Interviewer: The target is a DUF2958 domain-containing protein: MQLITDEIRRQLPPLYTTENTSDPVAWVKYFTPDSSWTWYAAEFDGQDTFFGLVQGLEEELGYFSLAELQQARGPSGLPIERDLHFQPTPLSQLRQRIRT

The starting antibody Fv, numbered sequentially along each chain, with H: and L: marking heavy and light residues and target residues unprefixed, is: VH: EVQLQESGPSLVKPSQTLSLTCSVTGDSIRRRNWSWIRKFPGNKLEYMGYISFNGKTYYHPSLKSRISITRDTSKNQYYLQLNSVTTEDTATYYCASNFMRVWGAGTTVTVSS VL: DIVLTQSPATLSVTPGDSVSLSCRASQSVDFFLHWYQQKSHESPRLLIKYAAASLSGIPSRFSGSGSGTDFTLSINSVETEDFGMYFCQQSGASPRTFGGGTKLEIK

Folding the sequences together gives this model.
């Protein structure tokens, strides 16, 4: 499965575009089919670097790599997938999904 | 490119409070989670905790009663405070970016009389 | 806490040798196992993320494998600059923990 398409490249604004936005929008969701981690991308540099929200061990905002996600394989050997049904969603609505 | 630099005293007396600063350049501290890690003599590494992009903190359970991580977004700095130190807190202290991808150079702190 | 056990504790090799470093977790961390190198008087350097993901700027002689509880860092044809400490680190469960390290030293 492709994690990045021409449509997604057009949708994702460049890095730092949402720096002064109170509630950036995530345009893309990546997830582990055989684990519990999720990456929501709000910005992309066109090549490798996303800025966004990662929900895994804890909730972390920051930068993550397309190439690293493409190479990752879970315990059953499954690659990271793109959620084809994900609708653009403000990050504030996504932060409430982590419970500890 | 983000860069981190630790600063603070190299010598602290037992029972005092250890205070360190991490100065960040190349990105706003508001855009990431930021961590503190320490390395003891003998090469044992301990993840101490983080301050999140929205100011929420996580602390390692063994340190919870003594540790505080704070930030000043106007100075682009975040801070470690460790109360009531003993000689067992002697270590090299590192600050690090989200996911421990980029580390500072580290600062060695000795706790001694 | 998840305990990461690294073996061997010390590995003495000649430049040009190929080596494997082991990291075993006390319970599954899926693929959330990362490798760092630390040379004397330097900060740790991320080598491998997500068990096996290659990183920009890291020599291709470094590779990782494994999932769940058993992980390996491989160095194909060790170079003189590779001597130092190697740590594994897990982010599959809280708190994040590190292995005790493997020292790679010249024979």
């Amino acid at each position: 499965m492709q994690l990045i398409t021409d449509e997604i490249r057009r949708q994702l604004p460049p890095l730092y575009t949402t720096e002064n936005t109170s509630d950036p929008v995530a345009w893309v969701k990546y997830f582990t089919p055989d684990s519990s981690w999720t990456w929501y991308a709000a910005e992309f540099d066109g090549q490798d670097t996303f800025f966004g929200l990662v929900q895994g061990l804890e909730e972390e905002l920051g930068y993550f790599s397309l190439a690293e996600l493409q190479q990752a394989r879970g315990p059953s050997g499954l690659p990271i997938e793109r959620d084809l049904h994900f609708q653009p969603t403000p990050l504030s609505q996504l932060r409430q999904r982590i419970r500890t | 490119e983000v860069q981190l630099q630790e600063s603070g005293p190299s010598l602290v007396k037992p029972s005092q409070t250890l205070s360190l600063t991490c100065s960040v350049t190349g990105d706003s501290i508001r855009r990431r989670n930021w961590s503190w890690i320490r390395k003891f003599p003998g090469n044992k590494l301990e993840y101490m905790g983080y301050i999140s992009f929205n100011g929420k903190t996580y602390y390692h359970p063994s340190l919870k009663s003594r540790i505080s991580i704070t930030r000043d977004t106007s100075k682009n700095q975040y801070y470690l405070q460790l109360n009531s130190v003993t000689t067992e807190d002697t270590a090299t202290y590192y600050c690090a970016s989200n996911f421990m991808r980029v580390w500072g150079a580290g600062t060695t702190v000795t706790v001694s009389s | 806490d998840i305990v990461l056990t690294q073996s061997p504790a010390t590995l003495s090799v000649t430049p040009g040798d190929s080596v494997s470093l082991s990291c075993r977790a006390s319970q599954s961390v899926d693929f959330f196992l990362h490798w760092y190198q630390q040379k004397s008087h330097e900060s740790p350097r991320l080598l491998i993320k997500y068990a096996a993901a290659s990183l920009s700027g890291i020599p291709s002689r470094f590779s990782g494998s494994g999932s769940g509880t058993d992980f390996t860092l491989s160095i194909n044809s060790v170079e003189t600059e590779d001597f130092g400490m190697y740590f594994c680190q897990q982010s599959g469960a809280s708190p994040r923990t590190f292995g005790g390290g493997t020292k790679l030293e010249i024979k």

Designer: Every structure and outcome here is a computed prediction, with no measurement behind it.

Interviewer: What does L:D30->K do in CDR-L1?

Designer: The variant ranks about level, so the starting design remains the template, our best so far. Aspartate hydrogen-bonds to S35 and rests against P75. Lysine touches both without that bond, suggesting that charge matters little here.

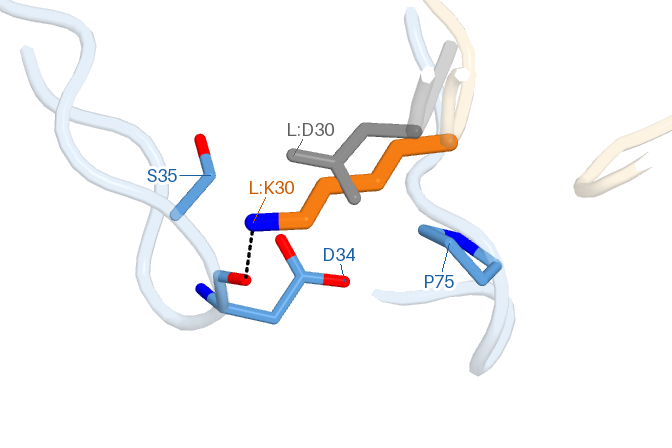
L:D30->K near D34, S35 and P75, with the old side chain gray, the new one orange and target residues blue. In every panel, a dashed line is a polar contact in that particular model; the text follows the consensus of the predictions, so the two can differ.

Interviewer: What about H:N98->S in CDR-H3 together with L:S91->D in CDR-L3?

Designer: That is a large predicted gain, and it becomes the template. H:N98 lies against G62 and hydrogen-bonds to the Y63 backbone, whereas the shorter serine bonds to the backbone of L61, and H:F99 now reaches G62. L:D91 settles against W37, which L:S91 only grazes. Either replacement, or both, could be responsible.

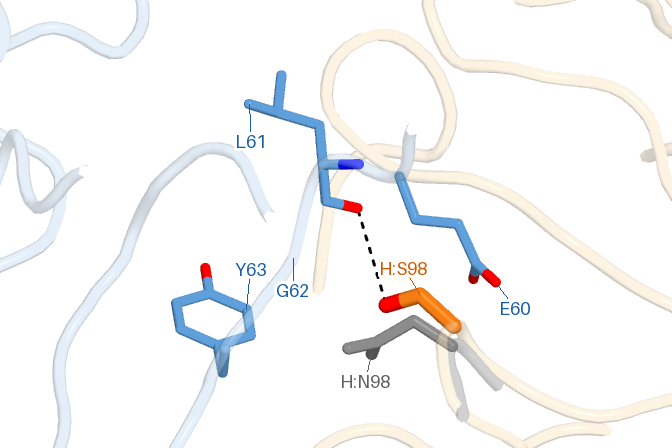
H:N98->S beside target residues E60, L61, G62 and Y63.

Interviewer: How does H:R101->Q fare in CDR-H3?

Designer: It ranks worse, so arginine stays. H:R101 forms a salt bridge with E68 on a target helix, which neutral glutamine hardly reaches. L:K49 picks up a bridge to E68, apparently without compensating.

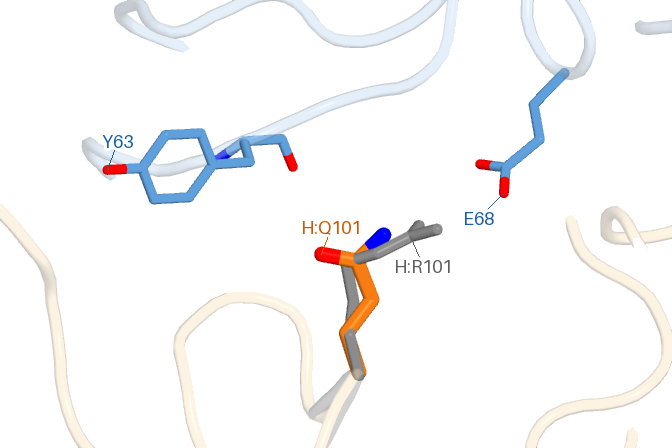
H:R101->Q with target residues Y63 and E68.

Interviewer: And H:F53->Y in CDR-H2?

Designer: The ranking hardly moves, and the template stands. Both rings lie against L61 and R95. The added hydroxyl hydrogen-bonds to R95, but H:R30 loses a bond to N20, perhaps cancelling any benefit.

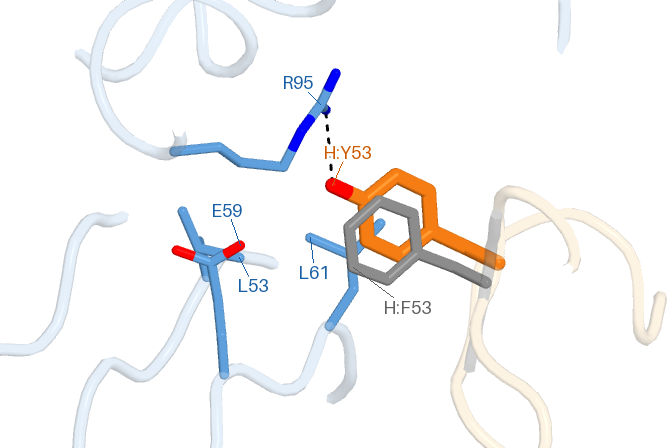
H:F53->Y among target residues L53, E59, L61 and R95.

Interviewer: What happens next door with H:N54->E?

Designer: It comes out about even and is not kept. Asparagine has no steady target contact, while glutamate makes a salt bridge with R95. The bond from H:R30 to N20 again disappears, and the cost of drawing charges out of water may also offset the new pairing.

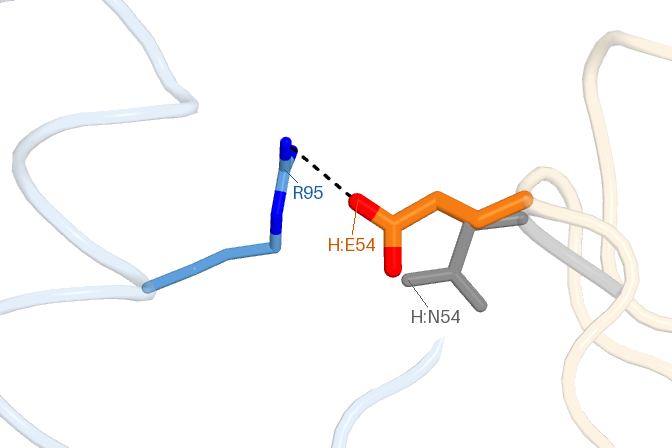
H:N54->E beside target residue R95.

Interviewer: Suppose H:F99->P in CDR-H3 comes with L:L55->F in CDR-L2?

Designer: The predicted loss is large, and neither is carried forward. H:F99 covers V54, E60, G62 and Y63 on the target's strands, and its backbone hydrogen-bonds to E60. Proline, lacking both the aromatic ring and a backbone NH, retains little of this. L:F55 also largely loses leucine's contact with E68, so the blame cannot be assigned to one replacement.

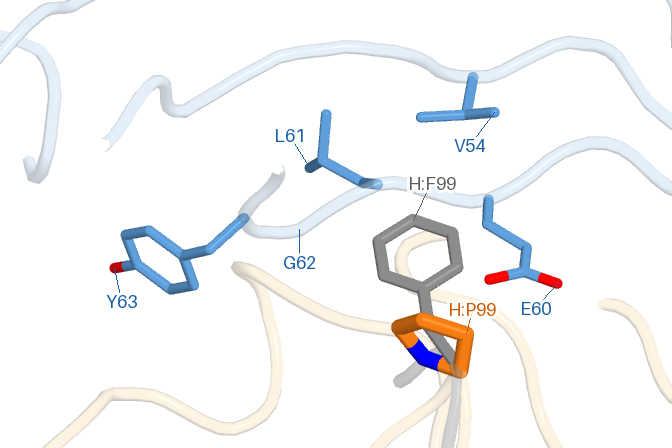
H:F99->P with target residues V54 and E60 through Y63.

Interviewer: Where does H:R31->Y in CDR-H1 rank?

Designer: Far worse, leaving the template unchanged. Arginine pairs with the negative E43 and leans on F51. Tyrosine instead contacts E19 and hydrogen-bonds to its backbone, while H:R30, H:N33 and H:Y50 lose hydrogen bonds. The salt bridge probably anchors this region.

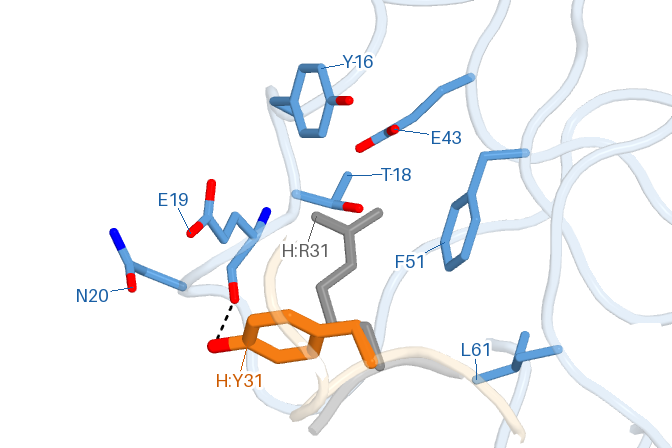
H:R31->Y amid target residues including Y16, E19, E43 and F51.

Interviewer: What comes of L:A53->Y in CDR-L2?

Designer: A large predicted loss, so alanine stays. It sits against E68 and Q71 on the helix. Tyrosine keeps these contacts and adds A67, but the L:S54 backbone loses its bond to Q71, and L:L55 leaves E68. The bulky ring may push its neighbours away.

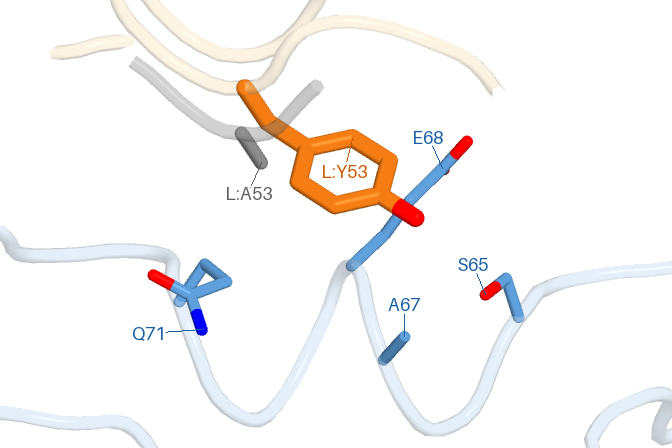
L:A53->Y beside target residues S65, A67, E68 and Q71.

Interviewer: How about H:R101->K in CDR-H3?

Designer: This variant ranks worse and is dropped. Lysine preserves the salt bridge with E68, so the contacts do not explain the loss. Since glutamine also loses ground, arginine's reach or flat, branched tip may matter beyond its charge.

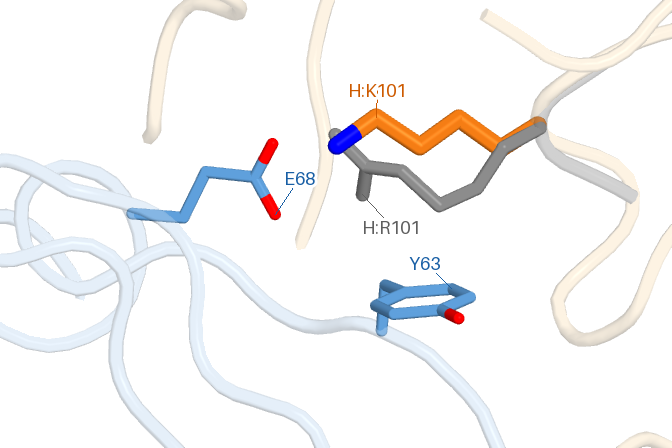
H:R101->K near target residues Y63 and E68.

Interviewer: What is the result of L:F31->L in CDR-L1?

Designer: A predicted gain, which makes it the template. Phenylalanine spreads across T32 and A72 through P75, whereas leucine meets just R73 and G74. Elsewhere, L:S94 gains contact with L57. The smaller hydrophobic side chain may fit this target loop more comfortably.

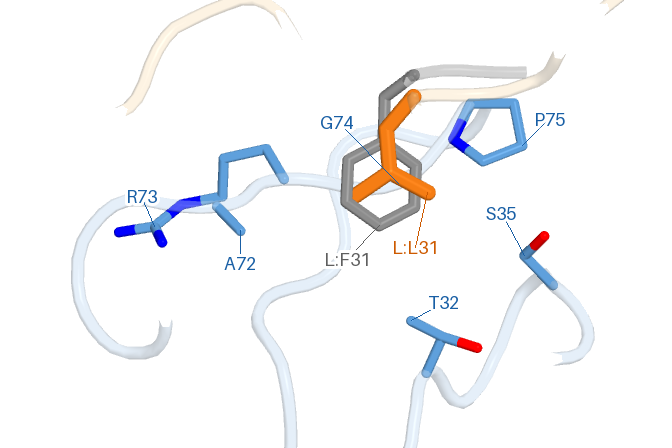
L:F31->L with target residues T32, S35 and A72 through P75.

Interviewer: And H:R32->Q in CDR-H1?

Designer: It ranks better and joins the template. Arginine contacts Y63, while glutamine touches G62 as well. H:D27 also settles against Y63, H:F53 against L53, and L:D91 against L57. A shorter, neutral residue plausibly lets the surfaces sit closer.

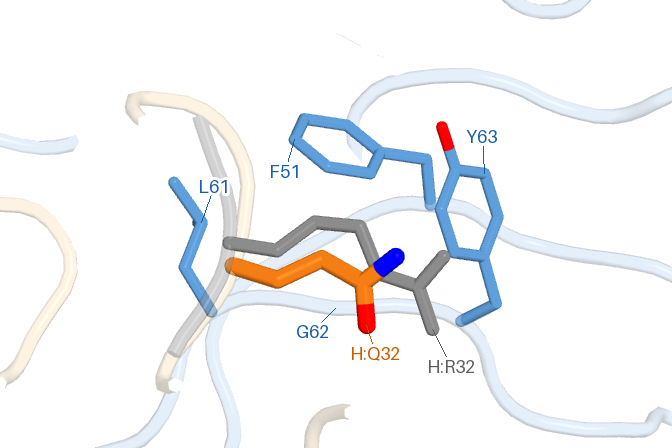
H:R32->Q among target residues F51, L61, G62 and Y63.

Interviewer: How does L:F32->Y in CDR-L1 compare?

Designer: It is roughly a tie, so phenylalanine remains. Both rings rest on S35 and W37. Tyrosine adds hydrogen bonds to S35 and the backbone of S36 and W37, while L:D91 loses L57. The new bonds may merely replace those to water.

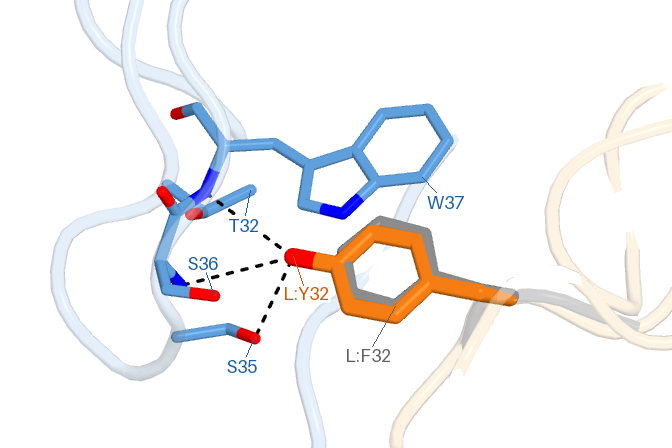
L:F32->Y beside target residues T32, S35, S36 and W37.

Interviewer: What follows from L:Y50->K in CDR-L2?

Designer: The variant ranks far worse and is set aside. Tyrosine nestles among W37, W39, E68 and A72, hydrogen-bonding to W39. Lysine still touches W39 and A72 and forms a salt bridge with E68, but gives up W37 and the bond to W39. This tryptophan-lined patch seems to prefer an aromatic partner.

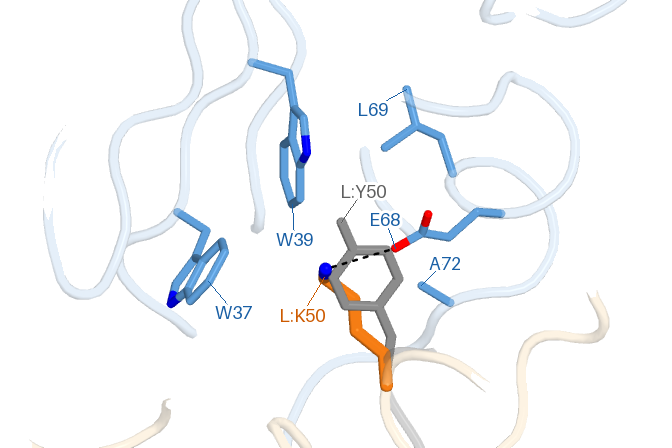
L:Y50->K among target residues W37, W39, E68, L69 and A72.

Interviewer: What about H:D27->S in CDR-H1?

Designer: There is no appreciable change, and the template keeps aspartate. It lies against Y63 and hydrogen-bonds to it, while serine only brushes that residue. The interaction therefore looks dispensable.

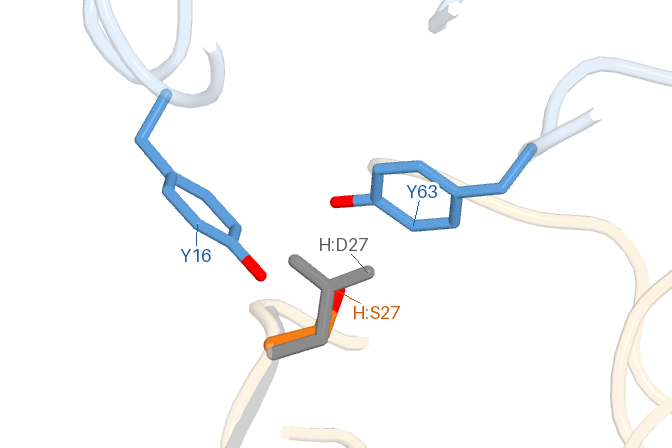
H:D27->S near target residues Y16 and Y63.

Interviewer: And H:S98->N in CDR-H3 combined with L:D30->G in CDR-L1?

Designer: Together they bring a large predicted loss, and neither is kept. Asparagine moves the hydrogen bond from the L61 backbone back to that of Y63 and contacts G62, while H:Q32 loses G62 and H:F99 loses G62 and Y63. Glycine gives up the bond to S35 and most contact with P75. Asparagine may crowd its neighbours, but glycine could also account for the loss.

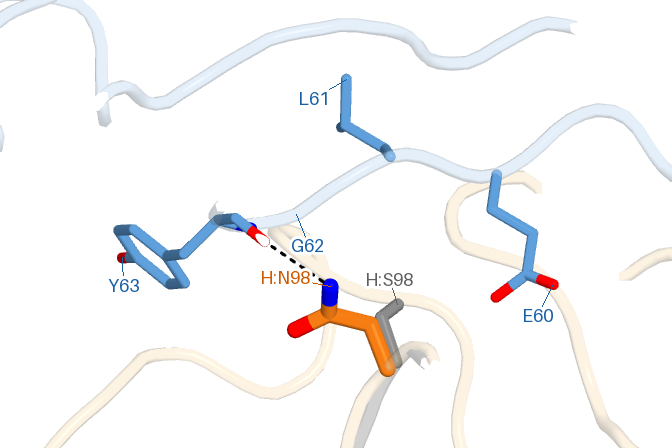
H:S98->N beside target residues E60, L61, G62 and Y63.

Interviewer: Which design is best overall?

Designer: The template carrying H:R32->Q, H:N98->S, L:F31->L and L:S91->D. It ranks far better than the start, with a confidently predicted interface. Its sequence is: VH: EVQLQESGPSLVKPSQTLSLTCSVTGDSIRRQNWSWIRKFPGNKLEYMGYISFNGKTYYHPSLKSRISITRDTSKNQYYLQLNSVTTEDTATYYCASSFMRVWGAGTTVTVSS VL: DIVLTQSPATLSVTPGDSVSLSCRASQSVDLFLHWYQQKSHESPRLLIKYAAASLSGIPSRFSGSGSGTDFTLSINSVETEDFGMYFCQQDGASPRTFGGGTKLEIK

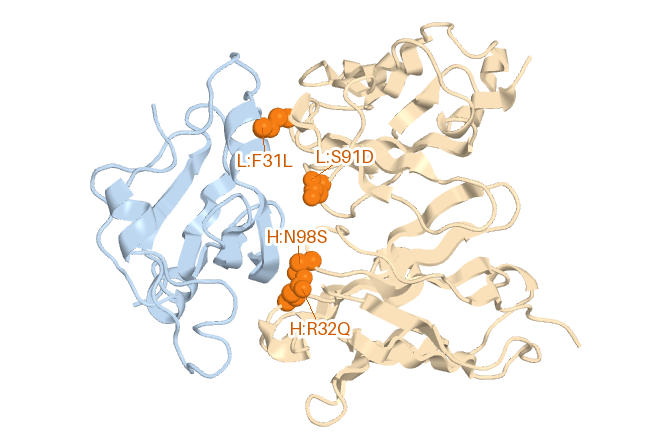
The whole final complex, with the target pale blue, the binder pale orange and side chains that differ from the start as orange spheres.

Interviewer: What does this target want from a binder?

Designer: The predictions favor arginine at H:31 facing E43, arginine at H:101 facing E68, and tyrosine at L:50 against W37 and W39. Along the strand from E59 to Y63, they favor neutral glutamine at H:32. The best model also has a small serine at H:98, a broad aromatic ring at H:99 and aspartate at L:91, though the evidence for each comes only from paired replacements. H:N33 bonds to the strand's backbone and L:R96 pairs with E60, but no variant tests them.

Modest size is favored at L:31, where leucine outranks phenylalanine, and at L:53, where alanine sits close to the helix. The predictions argue against a bulky ring at L:53, replacing either anchoring arginine, or trading the ring of L:Y50 for a charge. H:27 tolerates serine and L:30 tolerates lysine, while extra polar bonds at H:53, H:54 and L:32 bring no predicted gain.